The target was the biotin carboxyl carrier protein of acetyl-CoA carboxylase from an Erysipelotrichia bacterium.

Target sequence: MKIYKIKVNGKYYEVEVSAVDEVVAEIKAETKKVENVVSQGDNVILAPIAGKVLEVKVNVGDMVKKGQTVAIIEAMKLENEIQSAFAGQVSAINIKKGDDVKNKDELIVLK

Starting antibody Fv, numbered sequentially along each chain: VH: EVQLQQSGAELVRPGALVKLSCKASGFSITRYGFHWVKQRPEQGLEWIGWIVPDTGNTIYDPRFRGKASITADTSSNTAYLQLSSLTSEDAAVYYCATGKLARARTMEYWGQGTTLTVSA VL: DIQMTQSPSSLFASLGGKVTITCKASQDVQIFFAWFQHKPGKGPRLLIHYTDDLQPGIPSRFSGSGSGRDYSFSISNLEPEDIATYYCLQFYSGGTFGGGTKLEIK

Structure prediction before any mutation:
């Protein structure tokens, strides 16, 4: 029995393979079904000011340190570095470059 | 204009499975999060869970673990709630709700509700 | 698992008056708190989110406040259209609705 580490759309998965077969078709990225159950509140990085997203500096799965810059928002022609108040792993990114955000928008979620 | 149109009322037998739908119009669901909420007359509102359609990621309230399955189809712009092993406790009105991903957890827009009746 | 206690369960008030509804969460939910209006035959309507942010199109006579575990919602200058059931929601960890407050105007 073998465990494989497979990269799909830039994200790694550990997969137990019971059989291997050749497929003449496009293989779509697919995650194992995971039963997600609410257990604890998330650490959410909020927009401190309204503006336009210039850059998102992290990806889902990245480890982030407290004080690390995770995004840049332009407000009133000024670039604002958005620093994480938390350490943790990025579980969701709710913004992309070019998005307009409002005060208190949920930008990035850490677990 | 954001609109959510839920599927029609359902009458099902105990032990059966039902799949309710919530079709979005006026926006693409790829930048939104979708919730399902249960309402029984004397129980108020109960949050079931939500999905991020773009990624397929789901989160459920523990009380609905194994009962509910939330999916979405971005090509049809529709979110779904599947309920299995139906009992009289599942008879309720079910709502879908949505919001832009950065504020999705606040449930800004709601469907009209779907009544589920479980007949013994 | 976050529990929510909403008070009162029902309320009678006069036109033009003011009412206040409260919710207490079992733990700190920060700003992740919302208030909904629910009328028979329709889906709930978001009034206030992030504790005190009024939704566009909602009259300024609706207000919210609170922090930590304790949250309040008020309606001033009551109108007949305000007859409804009102729910609080924490959305810090999943979602938990309060038990609801049925508002009647006499």
């Amino acid at each position: 029995m073998k465990i494989y580490k497979i990269k799909v759309n830039g994200k790694y998965y550990e997969v137990e393979v019971s059989a291997v077969d050749e497929v003449v078709a496009e293989i779509k990225a697919e995650t194992k079904k995971v039963e997600n159950v609410v257990s604890q509140g998330d650490n959410v990085i909020l927009a401190p000011i309204a503006g336009k997203v210039l850059e998102v500096k992290v990806n889902v799965g990245d480890m982030v340190k407290k004080g690390q810059t995770v995004a840049i928002i332009e407000a009133m022609k000024l670039e604002n570095e958005i620093q994480s108040a938390f350490a943790g792993q990025v579980s969701a990114i709710n913004i992309k470059k070019g998005d307009d955000v409002k005060n208190k928008d949920e930008l990035i979620v850490l677990k | 204009e954001v609109q959510l149109q839920q599927s029609g009322a359902e009458l099902v037998r105990p032990g059966a499975l039902v799949k309710l739908s919530c079709k979005a119009s006026g926006f693409s669901i790829t930048r939104y999060g979708f919730h399902w909420v249960k309402q029984r007359p004397e129980q108020g509102l109960e949050w079931i869970g939500w999905i991020v359609p773009d990624t397929g990621n789901t989160i459920y309230d523990p009380r609905f673990r194994g009962k509910a399955s939330i999916t979405a189809d971005t090509s049809s712009n529709t979110a779904y709630l599947q309920l299995s092993s139906l009992t009289s406790e599942d008879a309720a009105v079910y709502y879908c709700a949505t919001g832009k991903l950065a504020r999705a957890r606040t449930m800004e827009y709601w469907g009209q509700g779907t009544t589920l009746t479980v007949s013994a | 698992d976050i529990q929510m206690t909403q008070s009162p369960s029902s309320l009678f008030a006069s036109l033009g008056g003011k009412v206040t509804i409260t919710c207490k969460a079992s733990q700190d939910v920060q700003i992740f708190f919302a208030w909904f209006q629910h009328k028979p035959g329709k889906g709930p309507r978001l009034l206030i989110h992030y504790t005190d942010d009024l939704q566009p199109g909602i009259p300024s006579r609706f207000s919210g406040s609170g922090s930590g575990r304790d949250y309040s919602f008020s309606i001033s200058n009551l109108e007949p259209e305000d007859i409804a059931t009102y729910y609080c929601l924490q959305f810090y960890s999943g979602g938990t609705f309060g038990g609801g407050t049925k508002l009647e105007i006499k």

All structures and effects on binding were computed from a model of the interface, not measured.

## Mutant 1: heavy A102V

Heavy A102V, in CDR-H3, was computed to be unfavorable, and the starting design remained the template. The alanine had rested against target D105 and formed a backbone-to-backbone hydrogen bond with target E106. The mutant could not be placed reliably on the target, leaving the cause unclear.

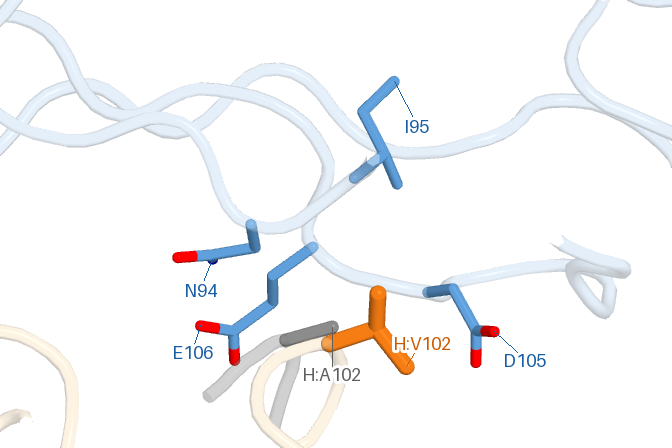
Heavy A102V is shown with target N94, I95, D105 and E106 (old side chain gray, new side chain orange, target residues blue). Throughout, dashed lines are the polar contacts of just the one model drawn; the text counts only contacts that most of the models share.

## Mutant 2: light Y92R

Light Y92R, in CDR-L3, increased predicted affinity and was carried forward. Like the tyrosine, the arginine lay against target G41, but it added a hydrogen bond to that residue's backbone. A long, flexible hydrogen-bond donor probably suited this loop. Elsewhere, heavy T58 and R103 lost hydrogen bonds to target N36 and N103, respectively.

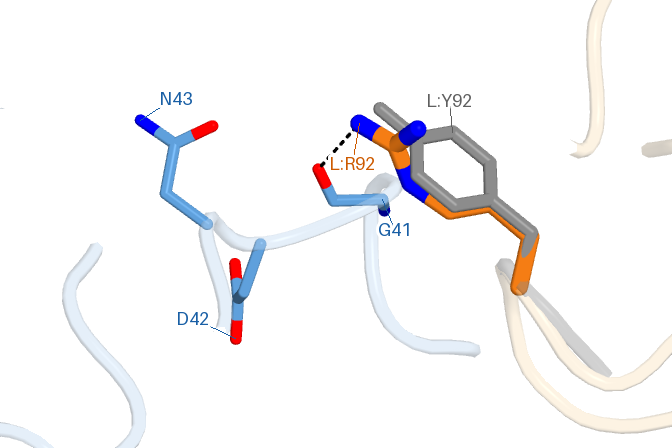
Light Y92R is shown with target G41, D42 and N43.

## Mutant 3: light D53S

Light D53S, in CDR-L2, was predicted to be advantageous and entered the template. The aspartate's packing and salt bridge with target K104 gave way to a serine hydrogen bond, and the pose shifted. Because light D52 already paired with this lysine, a second carboxylate may have been unnecessary.

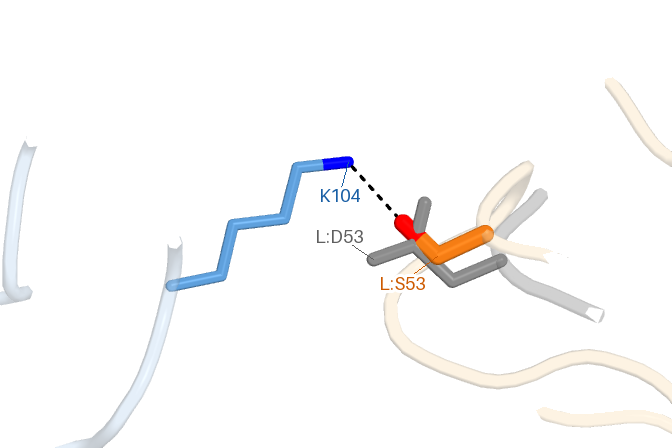
Light D53S is shown with target K104.

## Mutant 4: heavy V52N

Heavy V52N, in CDR-H2, was expected to give a weaker binder and was dropped. Neither residue touched the target consistently, so the effect was probably indirect. The pose moved, bringing heavy I59 against target N36 and breaking the hydrogen bond between light R92 and target G41.

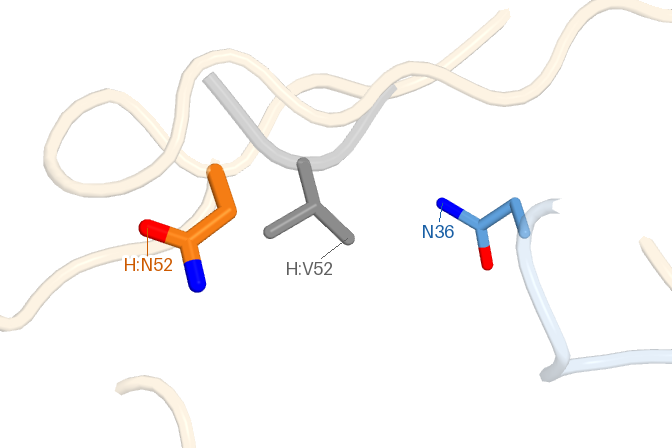
Heavy V52N is shown with target N36.

## Mutant 5: heavy A102T

With heavy A102T, predicted affinity decreased, and the template kept its alanine. Threonine preserved the backbone bond to target E106, added packing against target N94 and E106, and hydrogen-bonded to target D105. However, the pose shifted, heavy R103 exchanged contact with target K102 for a bond to target N103, and light R92 lost its bond to target G41. These rearrangements may have outweighed the local gains.

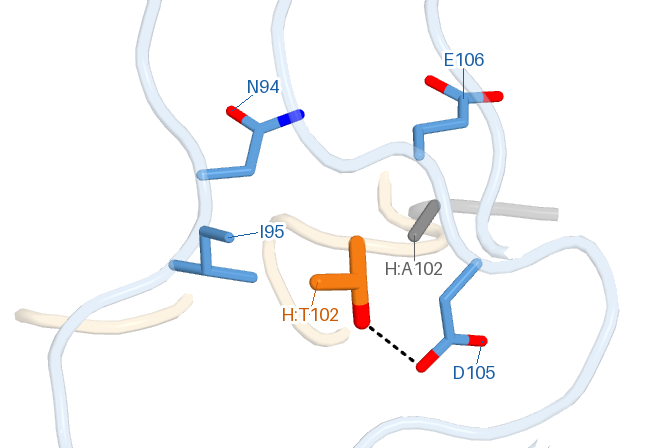
Heavy A102T is shown with target N94, I95, D105 and E106.

## Mutant 6: heavy N57R and A102V, light F91W and G95S

The combination of heavy N57R and A102V with light F91W and G95S was expected to be a stronger binder, and all four replacements entered the template. Heavy R57 packed against target N36, which the asparagine had only grazed. Heavy V102 kept the alanine's contacts and also reached target N94, while light position 95 still had no stable contact.

Light W91 hydrogen-bonded to target E106, presumably through the indole NH that phenylalanine lacks. Light F32 also gained contact with that glutamate, while heavy R105 lost its salt bridge to it. No single replacement could be credited, and A102V had been computed to be unfavorable alone in the starting design.

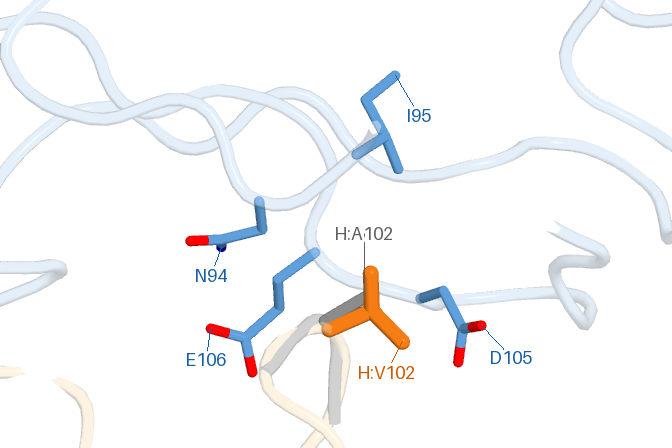
Heavy A102V is shown with target N94, I95, D105 and E106.

## Mutant 7: light S53T

Light S53T was predicted to be tolerated, with no clear gain, so serine stayed. Both hydroxyl side chains hydrogen-bonded to target K104, and the extra methyl group appeared to matter little.

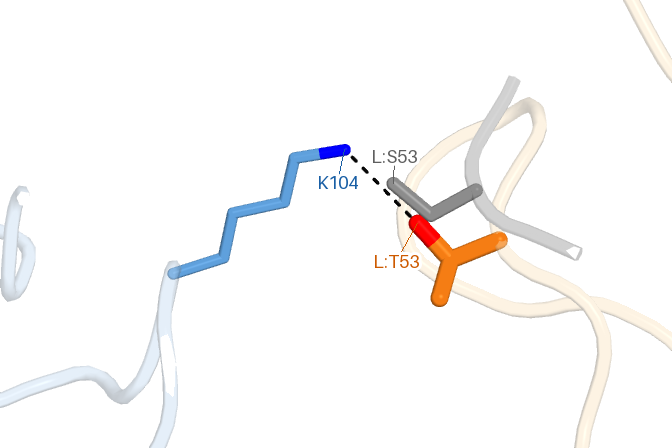
Light S53T is shown with target K104.

## Mutant 8: heavy G56L, R57S, I59D and R105L

Together, heavy G56L, R57S, I59D and R105L were predicted to be severely damaging and were discarded. In the template, heavy G56 had no stable contact and R57 lay against target N36. Heavy I59 only brushed target V37 and V38, as heavy R105 did target E106. No dependable pose emerged, so the loss could not be traced to any one replacement.

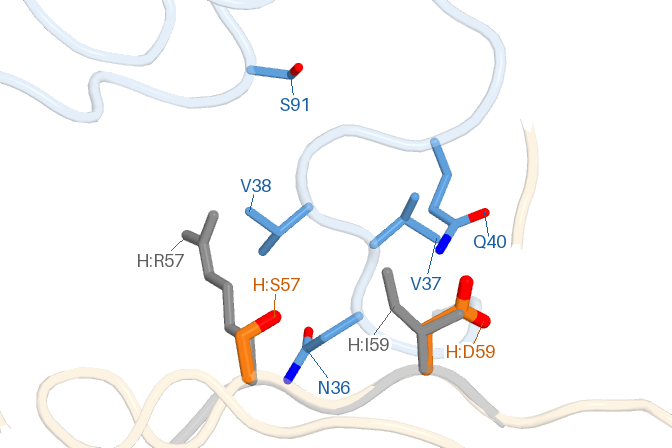
Heavy R57S and I59D, overlaid on the template's pose, are shown with target N36, V37, V38, Q40 and S91.

## Mutant 9: heavy I59T

Heavy I59T, in CDR-H2, was computed to be favorable and became part of the template. The isoleucine had made only marginal contact with target V37 and V38, and threonine had no lasting contact at all. The pose shifted, and heavy R57 gained a hydrogen bond to the backbone of target S91. The benefit may therefore have come from repositioning the binder.

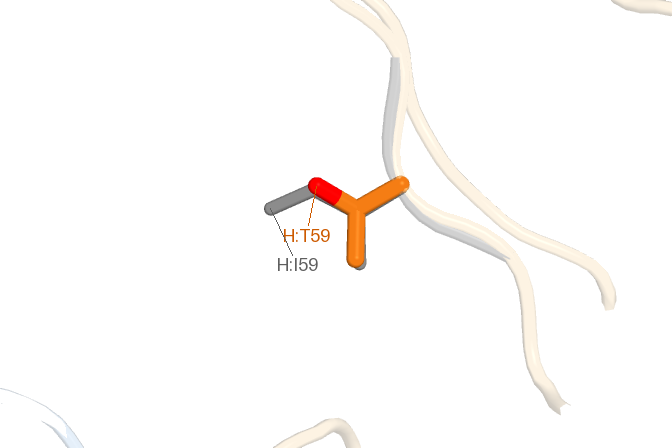
Heavy I59T is shown with the preceding binder overlaid on the mutant's pose and no target residue close enough to draw.

## Mutant 10: light Y50R

Light Y50R, in CDR-L2, sharply decreased predicted affinity and was not kept. Tyrosine had packed against target K104 and E106 and hydrogen-bonded to the latter. Arginine formed a salt bridge with the glutamate and contacted the lysine, including its backbone, but light D52 and S53 both lost their bonds to that lysine. The aromatic ring may have held target K104 in place for these neighbors.

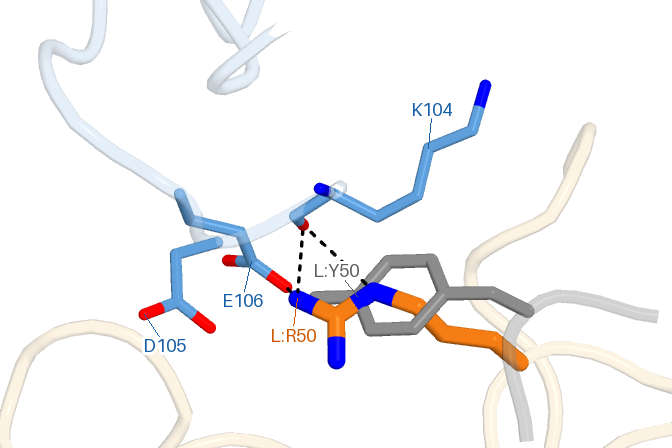
Light Y50R is shown with target K104, D105 and E106.

## Mutant 11: heavy R57Y and R105F, light F32I and Y50K

A mutant carrying heavy R57Y and R105F with light F32I and Y50K was far less likely to bind, by the model, and the template stood. It could not be positioned with confidence. The replacements removed the arginine bonded to target S91, another that grazed target E106, and two aromatic rings that together covered target V44, L46, K104 and E106. Losing the rings was a plausible cause, though the effects could not be separated.

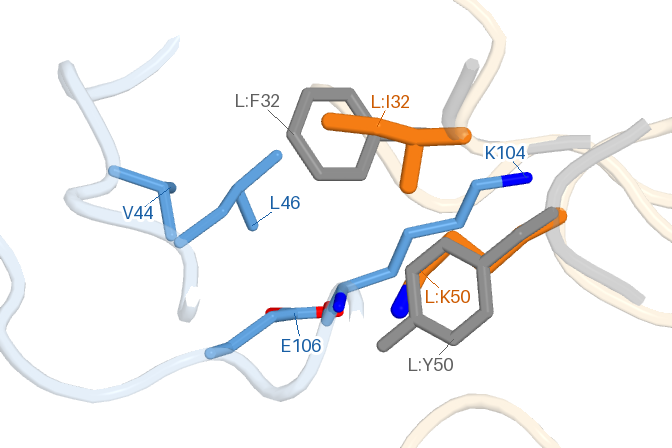
Light Y50K and F32I, overlaid on the template's pose, are shown with target V44, L46, K104 and E106.

## Mutant 12: heavy V102M

Heavy V102M left predicted affinity about the same, and valine was retained. Methionine kept the packing on target D105 and the backbone bond to target E106, while reaching target I95 and D99 instead of N94. Heavy R57 lost its bond to target S91. In this template, the site evidently had room for a longer nonpolar side chain.

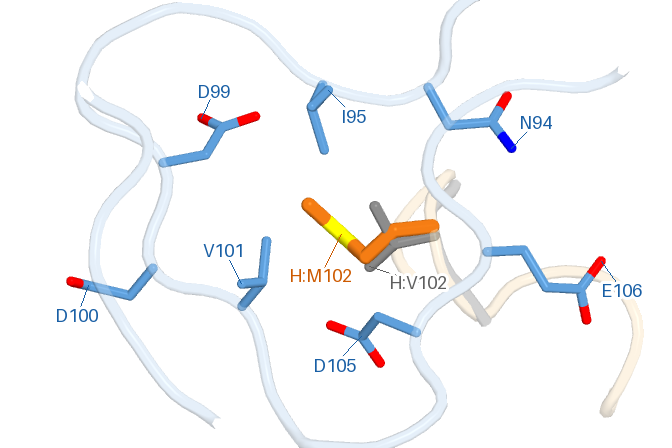
Heavy V102M is shown with target residues including N94, I95, D99, D105 and E106.

## Mutant 13: heavy L101V

Heavy L101V, in CDR-H3, was computed to be unfavorable, so leucine stayed. Both side chains packed against target N94, and the mutant even gained a salt bridge between heavy D54 and target K96. The contacts did not explain the result.

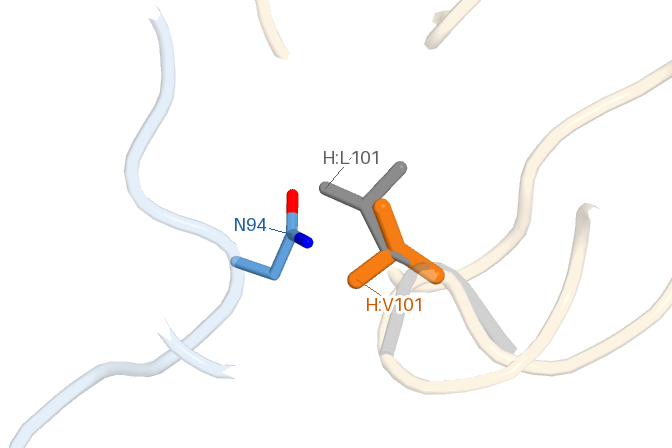
Heavy L101V is shown with target N94.

## Mutant 14: light W91Y

Light W91Y, in CDR-L3, was expected to give a much weaker binder and was set aside. Whereas tryptophan had hydrogen-bonded to target E106, tyrosine scarcely reached it, much like the original phenylalanine. Light F32 also lost contact with the glutamate. The indole probably placed its donor where a tyrosine hydroxyl could not.

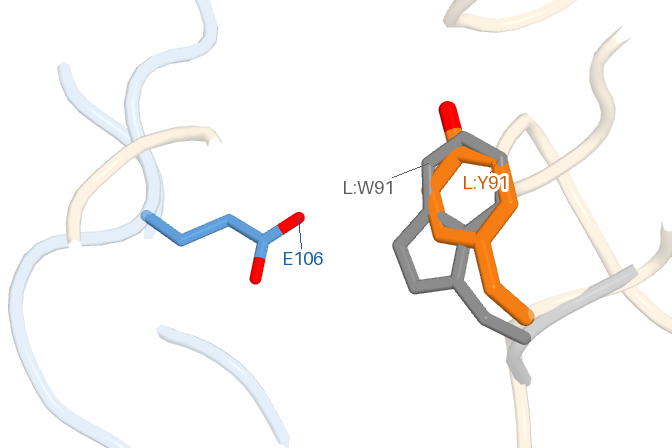
Light W91Y is shown with target E106, with the preceding binder overlaid on the mutant's pose.

## Mutant 15: light Y50V

Light Y50V was predicted to be highly damaging, and the template kept tyrosine. Valine still touched target K104 but lost both the packing and the hydrogen bond with target E106. Light S53 and heavy R57 also lost their bonds to target K104 and S91, respectively. As with arginine, the result suggested that tyrosine both engaged the glutamate and helped organize contacts around the lysine.

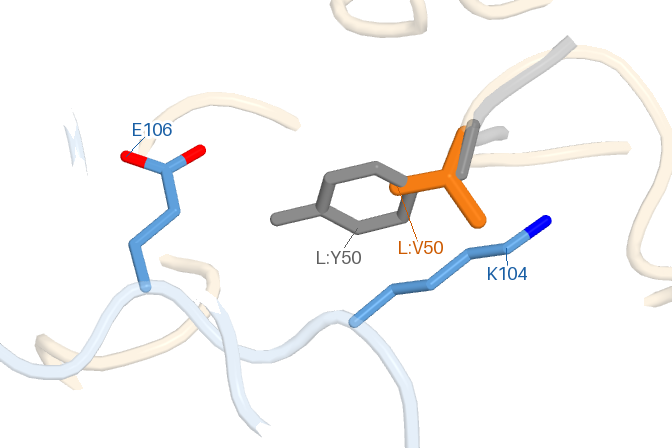
Light Y50V is shown with target K104 and E106.

## Mutant 16: heavy R103Y

Heavy R103Y, in CDR-H3, greatly decreased predicted affinity and was not adopted. Arginine had formed a salt bridge with target D105 and lain against target K102 despite their like charges. The mutant had no reliable pose, but the missing salt bridge was a likely cause.

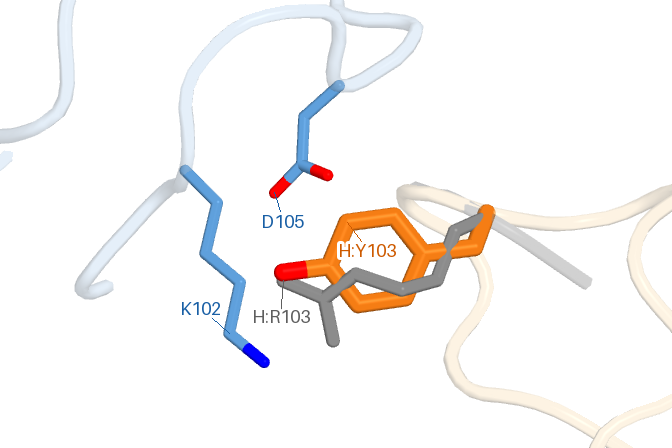
Heavy R103Y, overlaid on the template's pose, is shown with target K102 and D105.

## Mutant 17: light R92H

Light R92H made binding less likely, by the model, and arginine remained. In this template, arginine packed against target G41 and hydrogen-bonded to the backbone of target D42. Histidine kept the packing but bonded to D42 through its own backbone, while heavy R105 gained a salt bridge to that aspartate. Like tyrosine, histidine may have lacked arginine's flexible reach toward this loop.

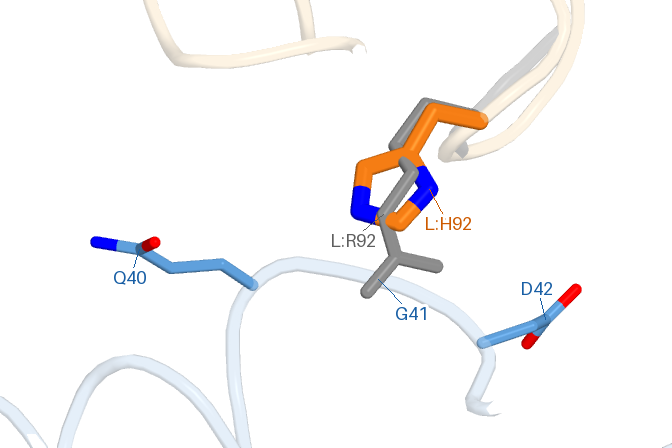
Light R92H is shown with target Q40, G41 and D42, with the preceding binder overlaid on the mutant's pose.

## Final design and target preferences

Mutant 9 was the best design overall, with a confidently modelled interface and much higher predicted affinity than the start. It carried heavy N57R, I59T and A102V and light D53S, F91W, Y92R and G95S.

Final sequence: VH: EVQLQQSGAELVRPGALVKLSCKASGFSITRYGFHWVKQRPEQGLEWIGWIVPDTGRTTYDPRFRGKASITADTSSNTAYLQLSSLTSEDAAVYYCATGKLVRARTMEYWGQGTTLTVSA VL: DIQMTQSPSSLFASLGGKVTITCKASQDVQIFFAWFQHKPGKGPRLLIHYTDSLQPGIPSRFSGSGSGRDYSFSISNLEPEDIATYYCLQWRSGSTFGGGTKLEIK

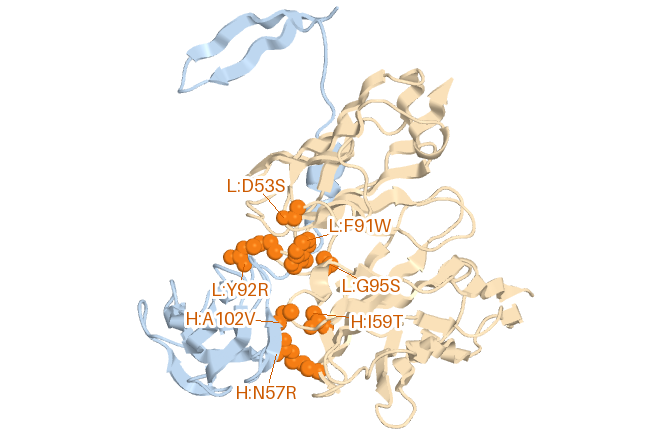
The final complex is shown with the target in pale blue, the binder in pale orange and the side chains that differ from the start as orange spheres.

The predictions favored an interface centered on target K104, D105 and E106. The glutamate was best served by aromatic hydrogen-bond donors, light Y50 and W91, and the aspartate by the positive charge of heavy R103. Around the lysine, light D52 supplied a carboxylate, and a small hydroxyl side chain was preferred at light 53. Heavy 102 bonded to target E106 through its backbone and accepted valine or methionine in the later templates.

Farther out, the predictions favored arginine at light 92 for the target G41–D42 loop, leucine at heavy 101 against target N94, and threonine over isoleucine at heavy 59. Light I31 and F32 provided hydrophobic cover for target L46, and heavy R31 paired with target D99, although none was tested alone.

The predictions most strongly disfavored replacing light Y50, light W91 or heavy R103. They also argued against asparagine at heavy 52, threonine at heavy 102, and adding a salt bridge or hydrogen bond at the expense of neighboring contacts.